# Designing a minibinder for an Rrf2 family transcriptional regulator

The target is an Rrf2 family transcriptional regulator from Actinomycetota.

Target sequence: MVRLSTRSRYGLRALLYLSSIEDDRLVPLSQIAAAEQIPAPFLERILGRLREAGLVTARRGVAGGYRLARAPGEVTVADVVSAVEDPRPLLDCLERPDVCGRIGTCRARKAWSRLDEAIAGALAGVTLGDLLEEDVSL

Starting binder sequence: DEIRRELKEIFRILASIHRSLVRRLEAAAAAKDGSGGEARRRARRRRKYRRMIRKLSEALKLLKELIKAV

Every structure and every change in binding described here is computed, not measured.

## 1. L14Y

Leu14, in the binder's first helix, packs against the target's Leu4 and Ile119. Is the L14Y variant worth pursuing for binding?

No, it is predicted to bind worse, so the starting design remains the current lead. No reliable bound arrangement emerges; tyrosine may be too bulky or polar for this hydrophobic spot.

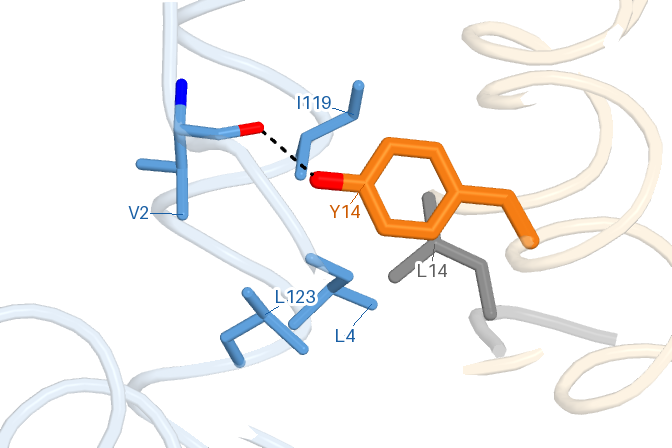
L14Y beside the target's Leu4, Ile119 and Leu123, with the old side chain gray, the new one orange and target residues blue. In every panel, a dashed line is a polar contact in that particular model; the discussion ignores those that don't recur across predictions.

## 2. I3W and K48R

The binder's Ile3 makes no lasting contact, while Lys48, in its second helix, bonds to the target's Gly125 backbone and forms a salt bridge with Asp130. How does the I3W/K48R variant compare with the current lead?

It is predicted to outperform it and becomes the current lead. Trp3 reaches the target's Leu91, and Arg48 keeps only the salt bridge. The added hydrophobic contact may help, but neither substitution is tested alone.

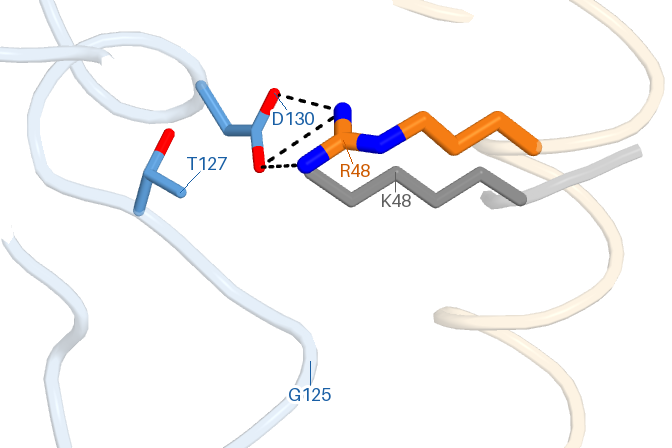
K48R with the target's Gly125, Thr127 and Asp130.

## 3. L56P

Leu56, within the binder's second helix, rests on the target's Ala122. Is the L56P variant predicted to bind more strongly?

No, it appears to bind more weakly and is dropped. Its placement on the target is uncertain. Proline cannot donate a backbone hydrogen bond and probably disrupts the helix.

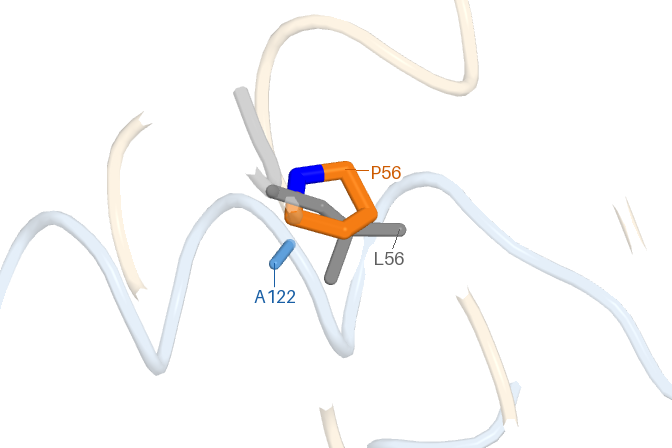
L56P with the target's Ala122.

## 4. M52Q

The binder's Met52 lies against the target's Gly125, Val126 and Asp130. Is M52Q worth pursuing?

Yes, it is predicted to bind far better and becomes the current lead. Gln52 still packs on Gly125 and Val126, and adds hydrogen bonds to the Gly125 backbone and Asp130. An amide probably satisfies these polar groups as methionine cannot.

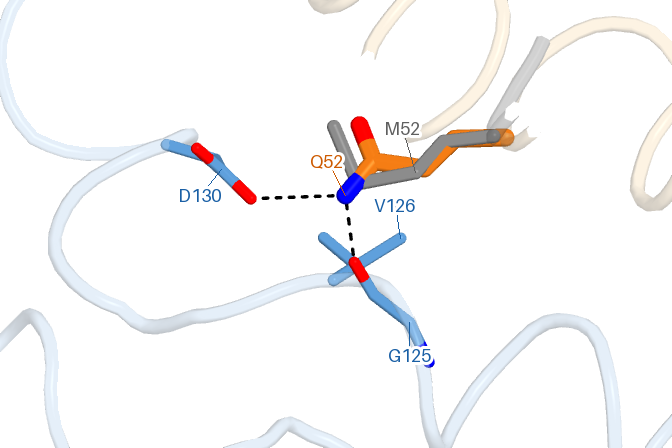
M52Q with the target's Gly125, Val126 and Asp130.

## 5. I10W and I13F

The binder's Ile10 and Ile13 both touch the target's Leu4, and Ile13 also meets Arg9. How does the I10W/I13F variant measure up?

It is predicted to outperform the current lead and replaces it. Trp10 covers the target's Met1, Val2, Leu4, Ile119 and Leu123 and hydrogen-bonds to the Val2 backbone. Phe13 contacts Leu4, Ser8, Arg9, Leu12, Val77 and Val81. Together the rings seem to fill hydrophobic space that the isoleucines leave open.

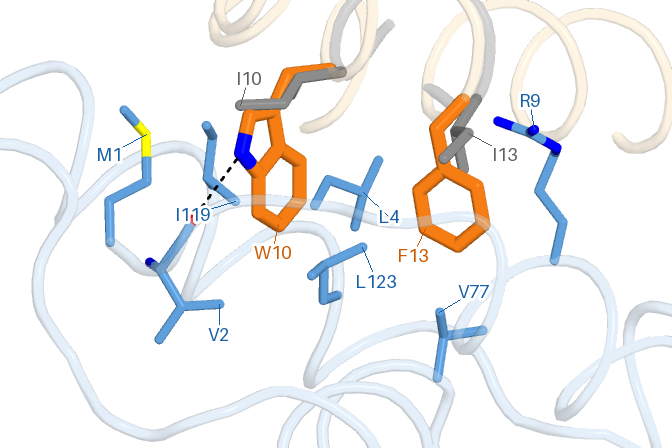
I10W and I13F with the target's Met1, Val2, Leu4, Arg9, Val77, Ile119 and Leu123.

## 6. Q52N and L56Y

The binder's Gln52 bonds to the target's Gly125 and Asp130, and Leu56 touches Ala122. Is the Q52N/L56Y variant predicted to bind more strongly?

No, it appears comparable, and the current lead stays. The shorter Asn52 keeps the Gly125 bond but loses Asp130, while Tyr56 adds a bond to the Ala122 backbone and packs on the target's Val126. Loss and gain may cancel.

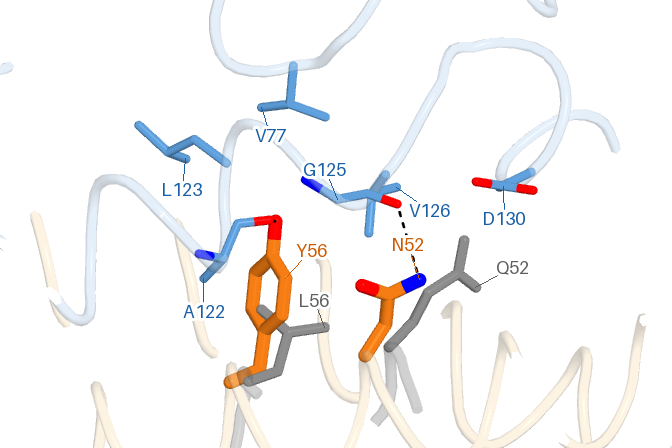
Q52N and L56Y with the target's Ala122, Gly125, Val126 and Asp130.

## 7. W10V and A59L

The binder's Trp10 spans the target's N-terminus, Ile119 and Leu123, while Ala59 faces Ala118 and Ile119. Is the W10V/A59L variant worth pursuing?

No, it is predicted to bind far worse and is discarded. Val10 retains only Met1 and Leu4, with no backbone bond, and Leu59 finds no new partner. Losing the indole is a plausible cause, though crowding by Leu59 could contribute.

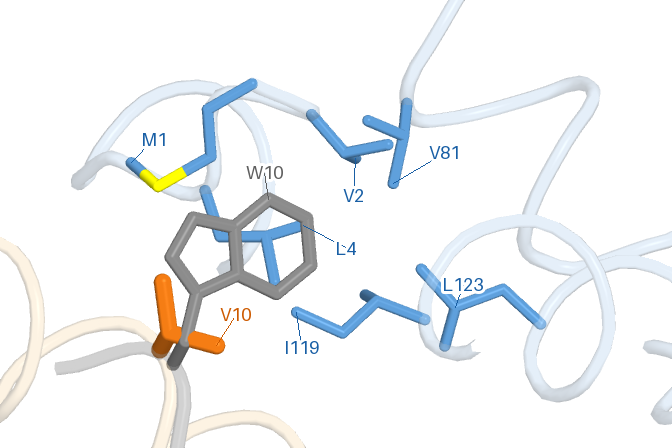
W10V with the target's Met1, Val2, Leu4, Ile119 and Leu123.

## 8. R24L and Y49F

The binder's Arg24 hydrogen-bonds to the target's backbone at Asp130, Leu131 and Leu132, while Tyr49 grazes Asp130. How does the R24L/Y49F variant compare?

It is predicted to underperform the current lead and is set aside. Leu24 lies against the target's Glu133 and Glu134 without those bonds, and Phe49 packs on Asp130. Both put nonpolar groups beside acids, but this pair cannot show which substitution is responsible.

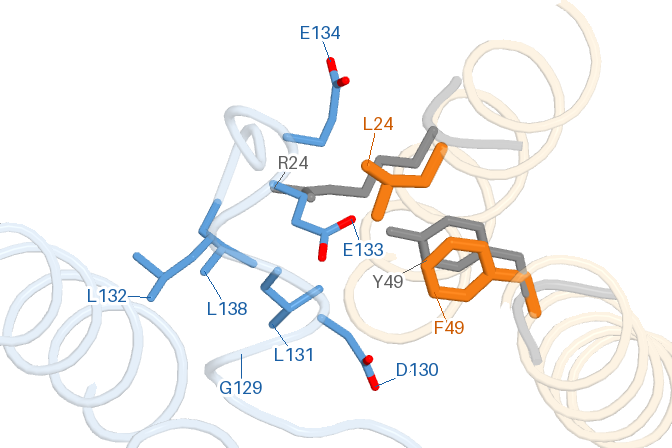
R24L and Y49F with the target's Asp130, Leu131, Leu132, Glu133 and Glu134.

## 9. L7M and L14F

The binder's Leu7 touches the target's Trp112, and Leu14 now touches Leu123. Is the L7M/L14F variant predicted to bind more strongly?

No, it appears to bind much more weakly and is dropped. Met7 keeps Trp112. Phe14 meets the target's Ile119, Ala122 and Leu123, but the neighboring binder residue Phe13 loses Ser8 and Arg9. As with tyrosine, a ring at position 14 may crowd the interface, although Met7 is not ruled out.

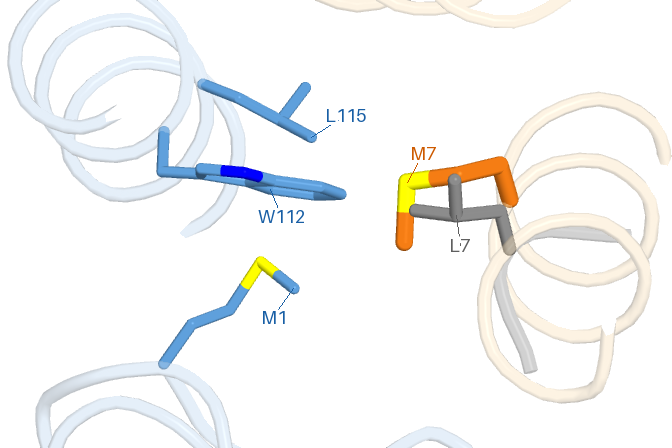
L7M with the target's Met1, Trp112 and Leu115.

## 10. R24V and R45F

The binder's Arg24 bonds to the target's backbone from Asp130 to Leu132, and Arg45 only brushes Leu138. Is the R24V/R45F variant worth pursuing?

No, it is predicted to bind worse, and the current lead stands. Val24 touches the target's Glu133 and Glu134, and Phe45 settles on Glu133. Replacing both positive charges with hydrophobic groups may suit this acidic stretch poorly.

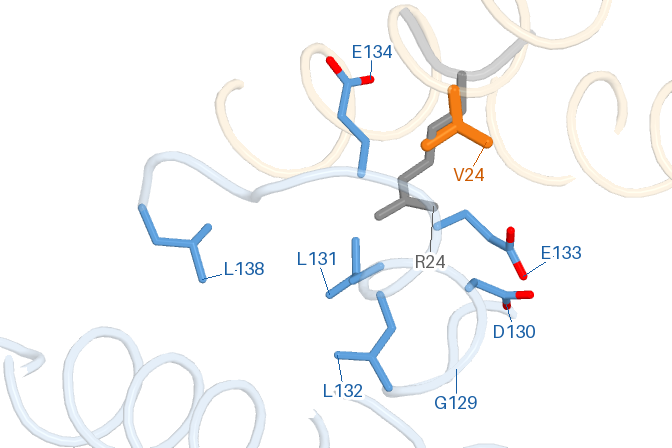
R24V with the target's Asp130, Leu131, Leu132, Glu133 and Glu134.

## 11. V70A

Val70, the binder's last residue, makes glancing contact with the target's Trp112. How does V70A fare against the current lead?

It is predicted to match it and is not kept. Ala70 bonds through its backbone to the target's Arg102, but this end of the binder seems to contribute little.

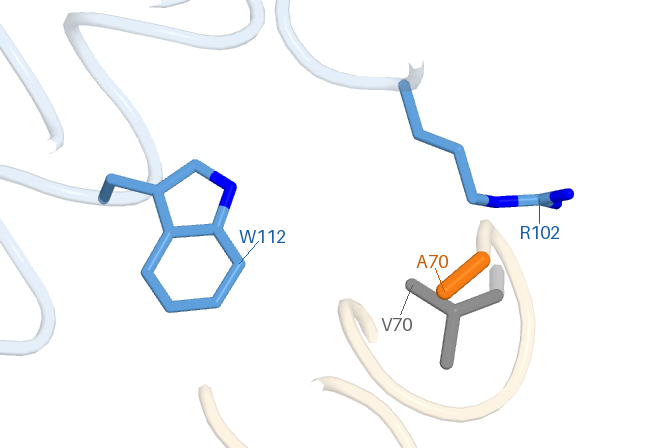
V70A with the target's Arg102 and Trp112.

## 12. E9L and R24S

The binder's Glu9 forms a salt bridge with the target's Arg9, and Arg24 bonds to the backbone around Leu131. Is the E9L/R24S variant predicted to bind more strongly?

No, it appears comparable, so the current lead stays. Leu9 just reaches the target's Leu4, and Ser24 skims Asp130 and Glu134. Neither the salt bridge nor the Arg24 bonds seem essential.

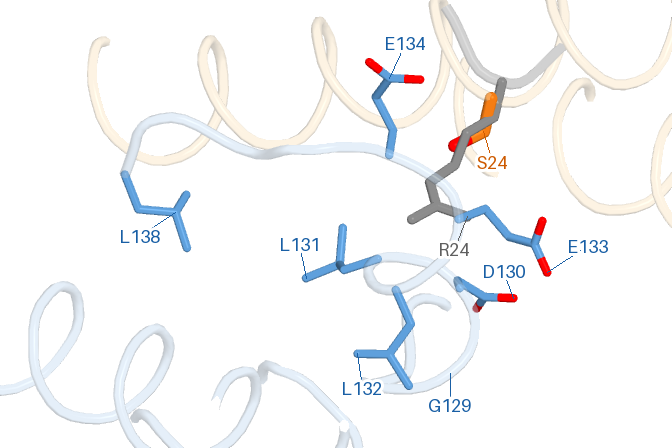
R24S with the target's Asp130, Leu131, Leu132 and Glu134.

## 13. R45L

The binder's Arg45 sits at the fringe of the interface, near the target's Leu138. Is R45L worth pursuing?

Not for binding, which is predicted to be essentially unchanged, so the current lead is kept. Leu45 has no persistent partner, suggesting that this position carries little of the interface.

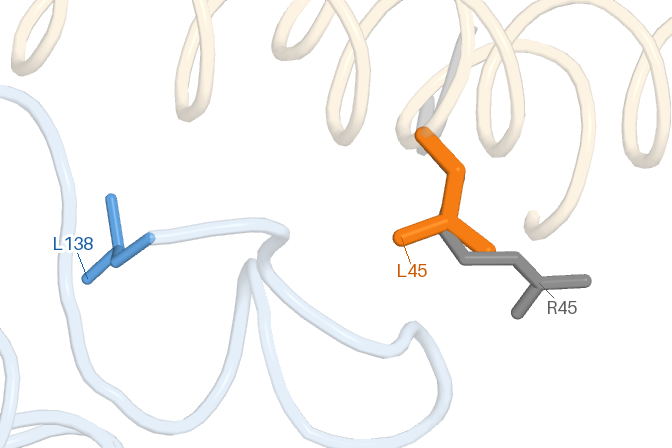
R45L with the target's Leu138.

## 14. R24L and Y49L

The binder's Arg24 holds the target's backbone from Asp130 to Leu132, and Tyr49 lightly touches Asp130. How does the R24L/Y49L variant compare?

It is predicted to match the current lead and is not adopted. Leu24 packs on the target's Asp130, Glu133 and Glu134, while Leu49 makes no stable contact. Since Leu24 is tolerated here, the setback in variant 8 may involve Phe49 pressing on Asp130.

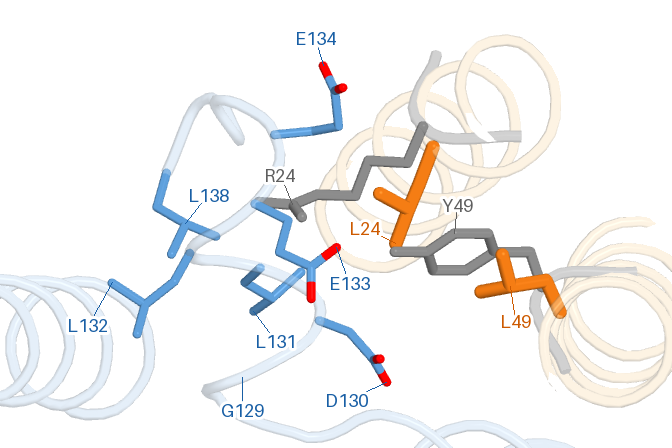
R24L and Y49L with the target's Asp130, Leu131, Leu132, Glu133 and Glu134.

## 15. E6Q and L66M

The binder's Glu6 packs on the target's Arg3 and Leu90, and Leu66 on Ala111, Trp112 and Leu115. Is the E6Q/L66M variant predicted to bind more strongly?

Yes, it appears to, and it becomes the current lead. Both residues keep their partners, Gln6 adds a hydrogen bond to the target's Leu4 backbone, and the binder's Leu63 gains Ile119. An amide can donate a bond where a carboxylate cannot, and flexible methionine may fit better, but their effects are not separated.

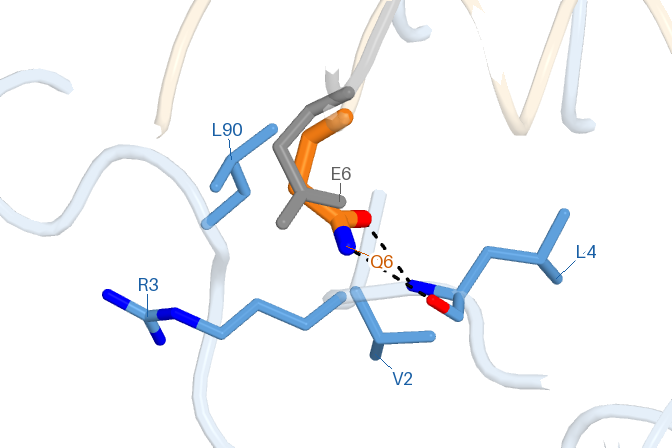
E6Q with the target's Val2, Arg3, Leu4 and Leu90.

## 16. R24H and V70A

The binder's Arg24 now bonds to the backbone of the target's Asp130 and Leu131, and Val70 grazes Trp112. Is the R24H/V70A variant worth pursuing?

Not for binding; it is predicted to be about level with the current lead, which stays. His24 keeps the Leu131 bond and also touches the target's Glu133 and Val136, while Ala70 has no regular partner. Both positions again look tolerant.

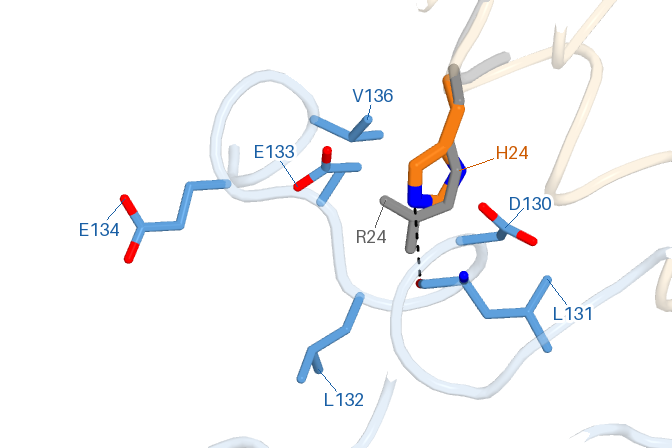
R24H with the target's Asp130, Leu131, Glu133 and Val136.

## 17. S16E

The binder's Ser16 has only slight contact with the target's Leu138. How does S16E compare with the current lead?

It is predicted to match it and is left aside. Glu16 forms a salt bridge with the target's Arg9, but the attraction may only repay the cost of drawing charges away from water.

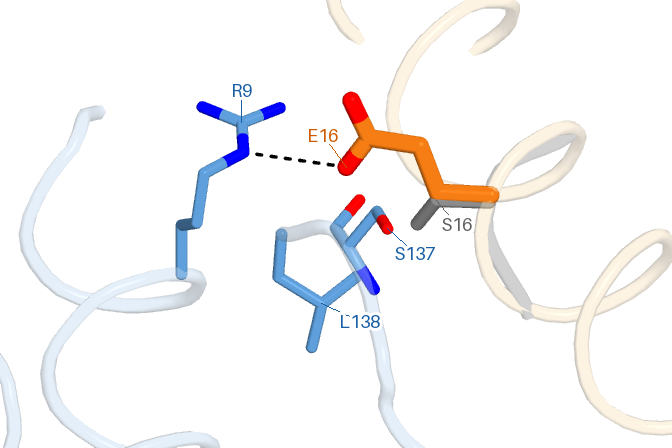
S16E with the target's Arg9, Ser137 and Leu138.

## 18. F13V

The binder's Phe13 nestles among the target's Leu4, Ser8, Arg9, Leu12, Val77 and Val81. Is the F13V variant predicted to bind more strongly?

No, it appears to bind more weakly and is dropped. Val13 reaches only Leu4. This lone substitution supports the idea that the pocket needs a large side chain to fill it.

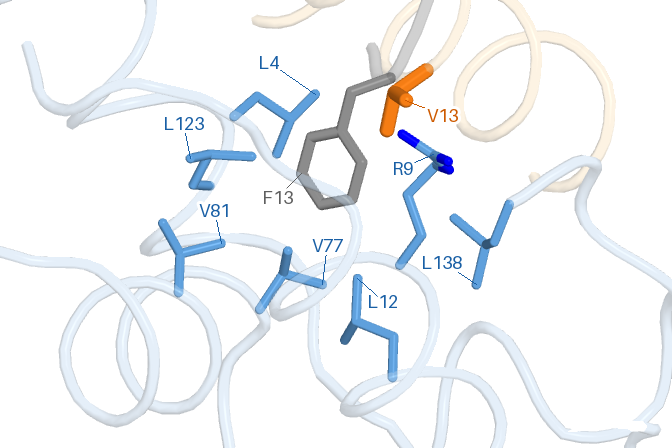
F13V with the target's Leu4, Arg9, Leu12, Val77 and Val81.

## 19. E2F and Q52T

The binder's Glu2 forms a salt bridge with the target's Arg3, and Gln52 bonds to Gly125 and Asp130. Is the E2F/Q52T variant worth pursuing?

No, it is predicted to bind worse, and the current lead stands. Phe2 trades the salt bridge for packing on the target's Arg3 and Leu90. Thr52 keeps the Gly125 bond but misses Asp130. Either loss could matter, although variant 6 gives up the Asp130 bond without a net penalty.

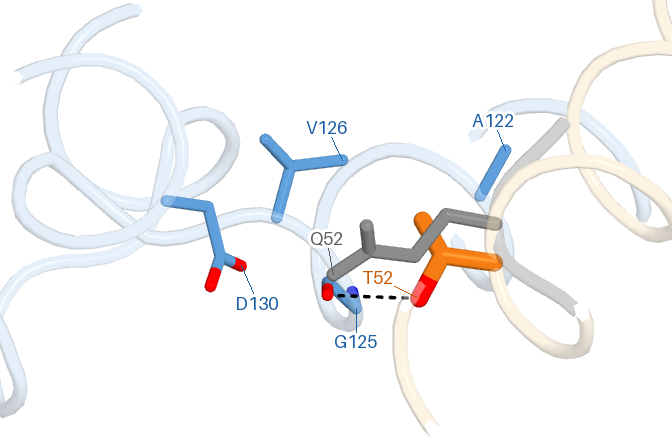
Q52T with the target's Gly125, Val126 and Asp130.

## What this target wants from a binder

The best design is variant 15, carrying I3W, E6Q, I10W, I13F, K48R, M52Q and L66M. It is predicted to bind far better than the starting design, with a confidently modelled interface.

Final binder sequence: DEWRRQLKEWFRFLASIHRSLVRRLEAAAAAKDGSGGEARRRARRRRRYRRQIRKLSEALKLLKEMIKAV

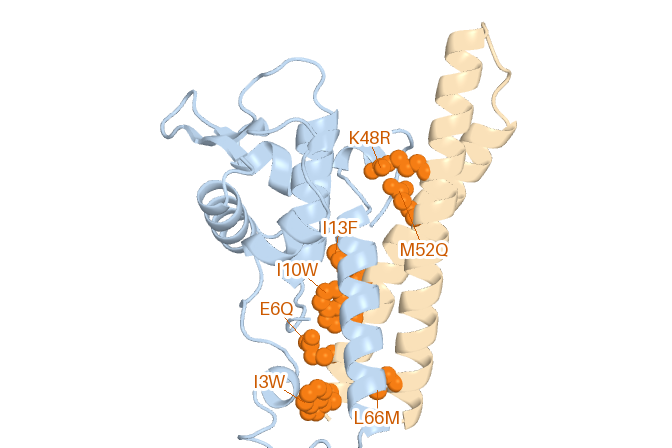
The final complex, with the target pale blue, the binder pale orange and side chains that differ from the start as orange spheres.

The predictions favor large aromatics at binder positions 10 and 13: tryptophan between the target's N-terminus and Ile119 and Leu123, and phenylalanine in the pocket beside Leu12, Val77 and Val81. They also favor glutamine at position 52, bonding to the target's Gly125 and Asp130, which gives the clearest gain from a single substitution.

The binder's Trp3, Gln6, Arg48 and Met66 are favored only as members of pairs. They supply packing on the target's Leu91, a bond to the Leu4 backbone, a salt bridge with Asp130 and packing around Trp112, respectively. Binder positions 16, 24, 45 and 70 accept several changes with no predicted gain.

The predictions argue against rings at binder position 14, proline at 56 and shrinking 10 or 13 to valine. More tentatively, they discourage phenylalanine at 45 or 49, beside the target's acidic residues, and replacing Glu2 and Gln52 together.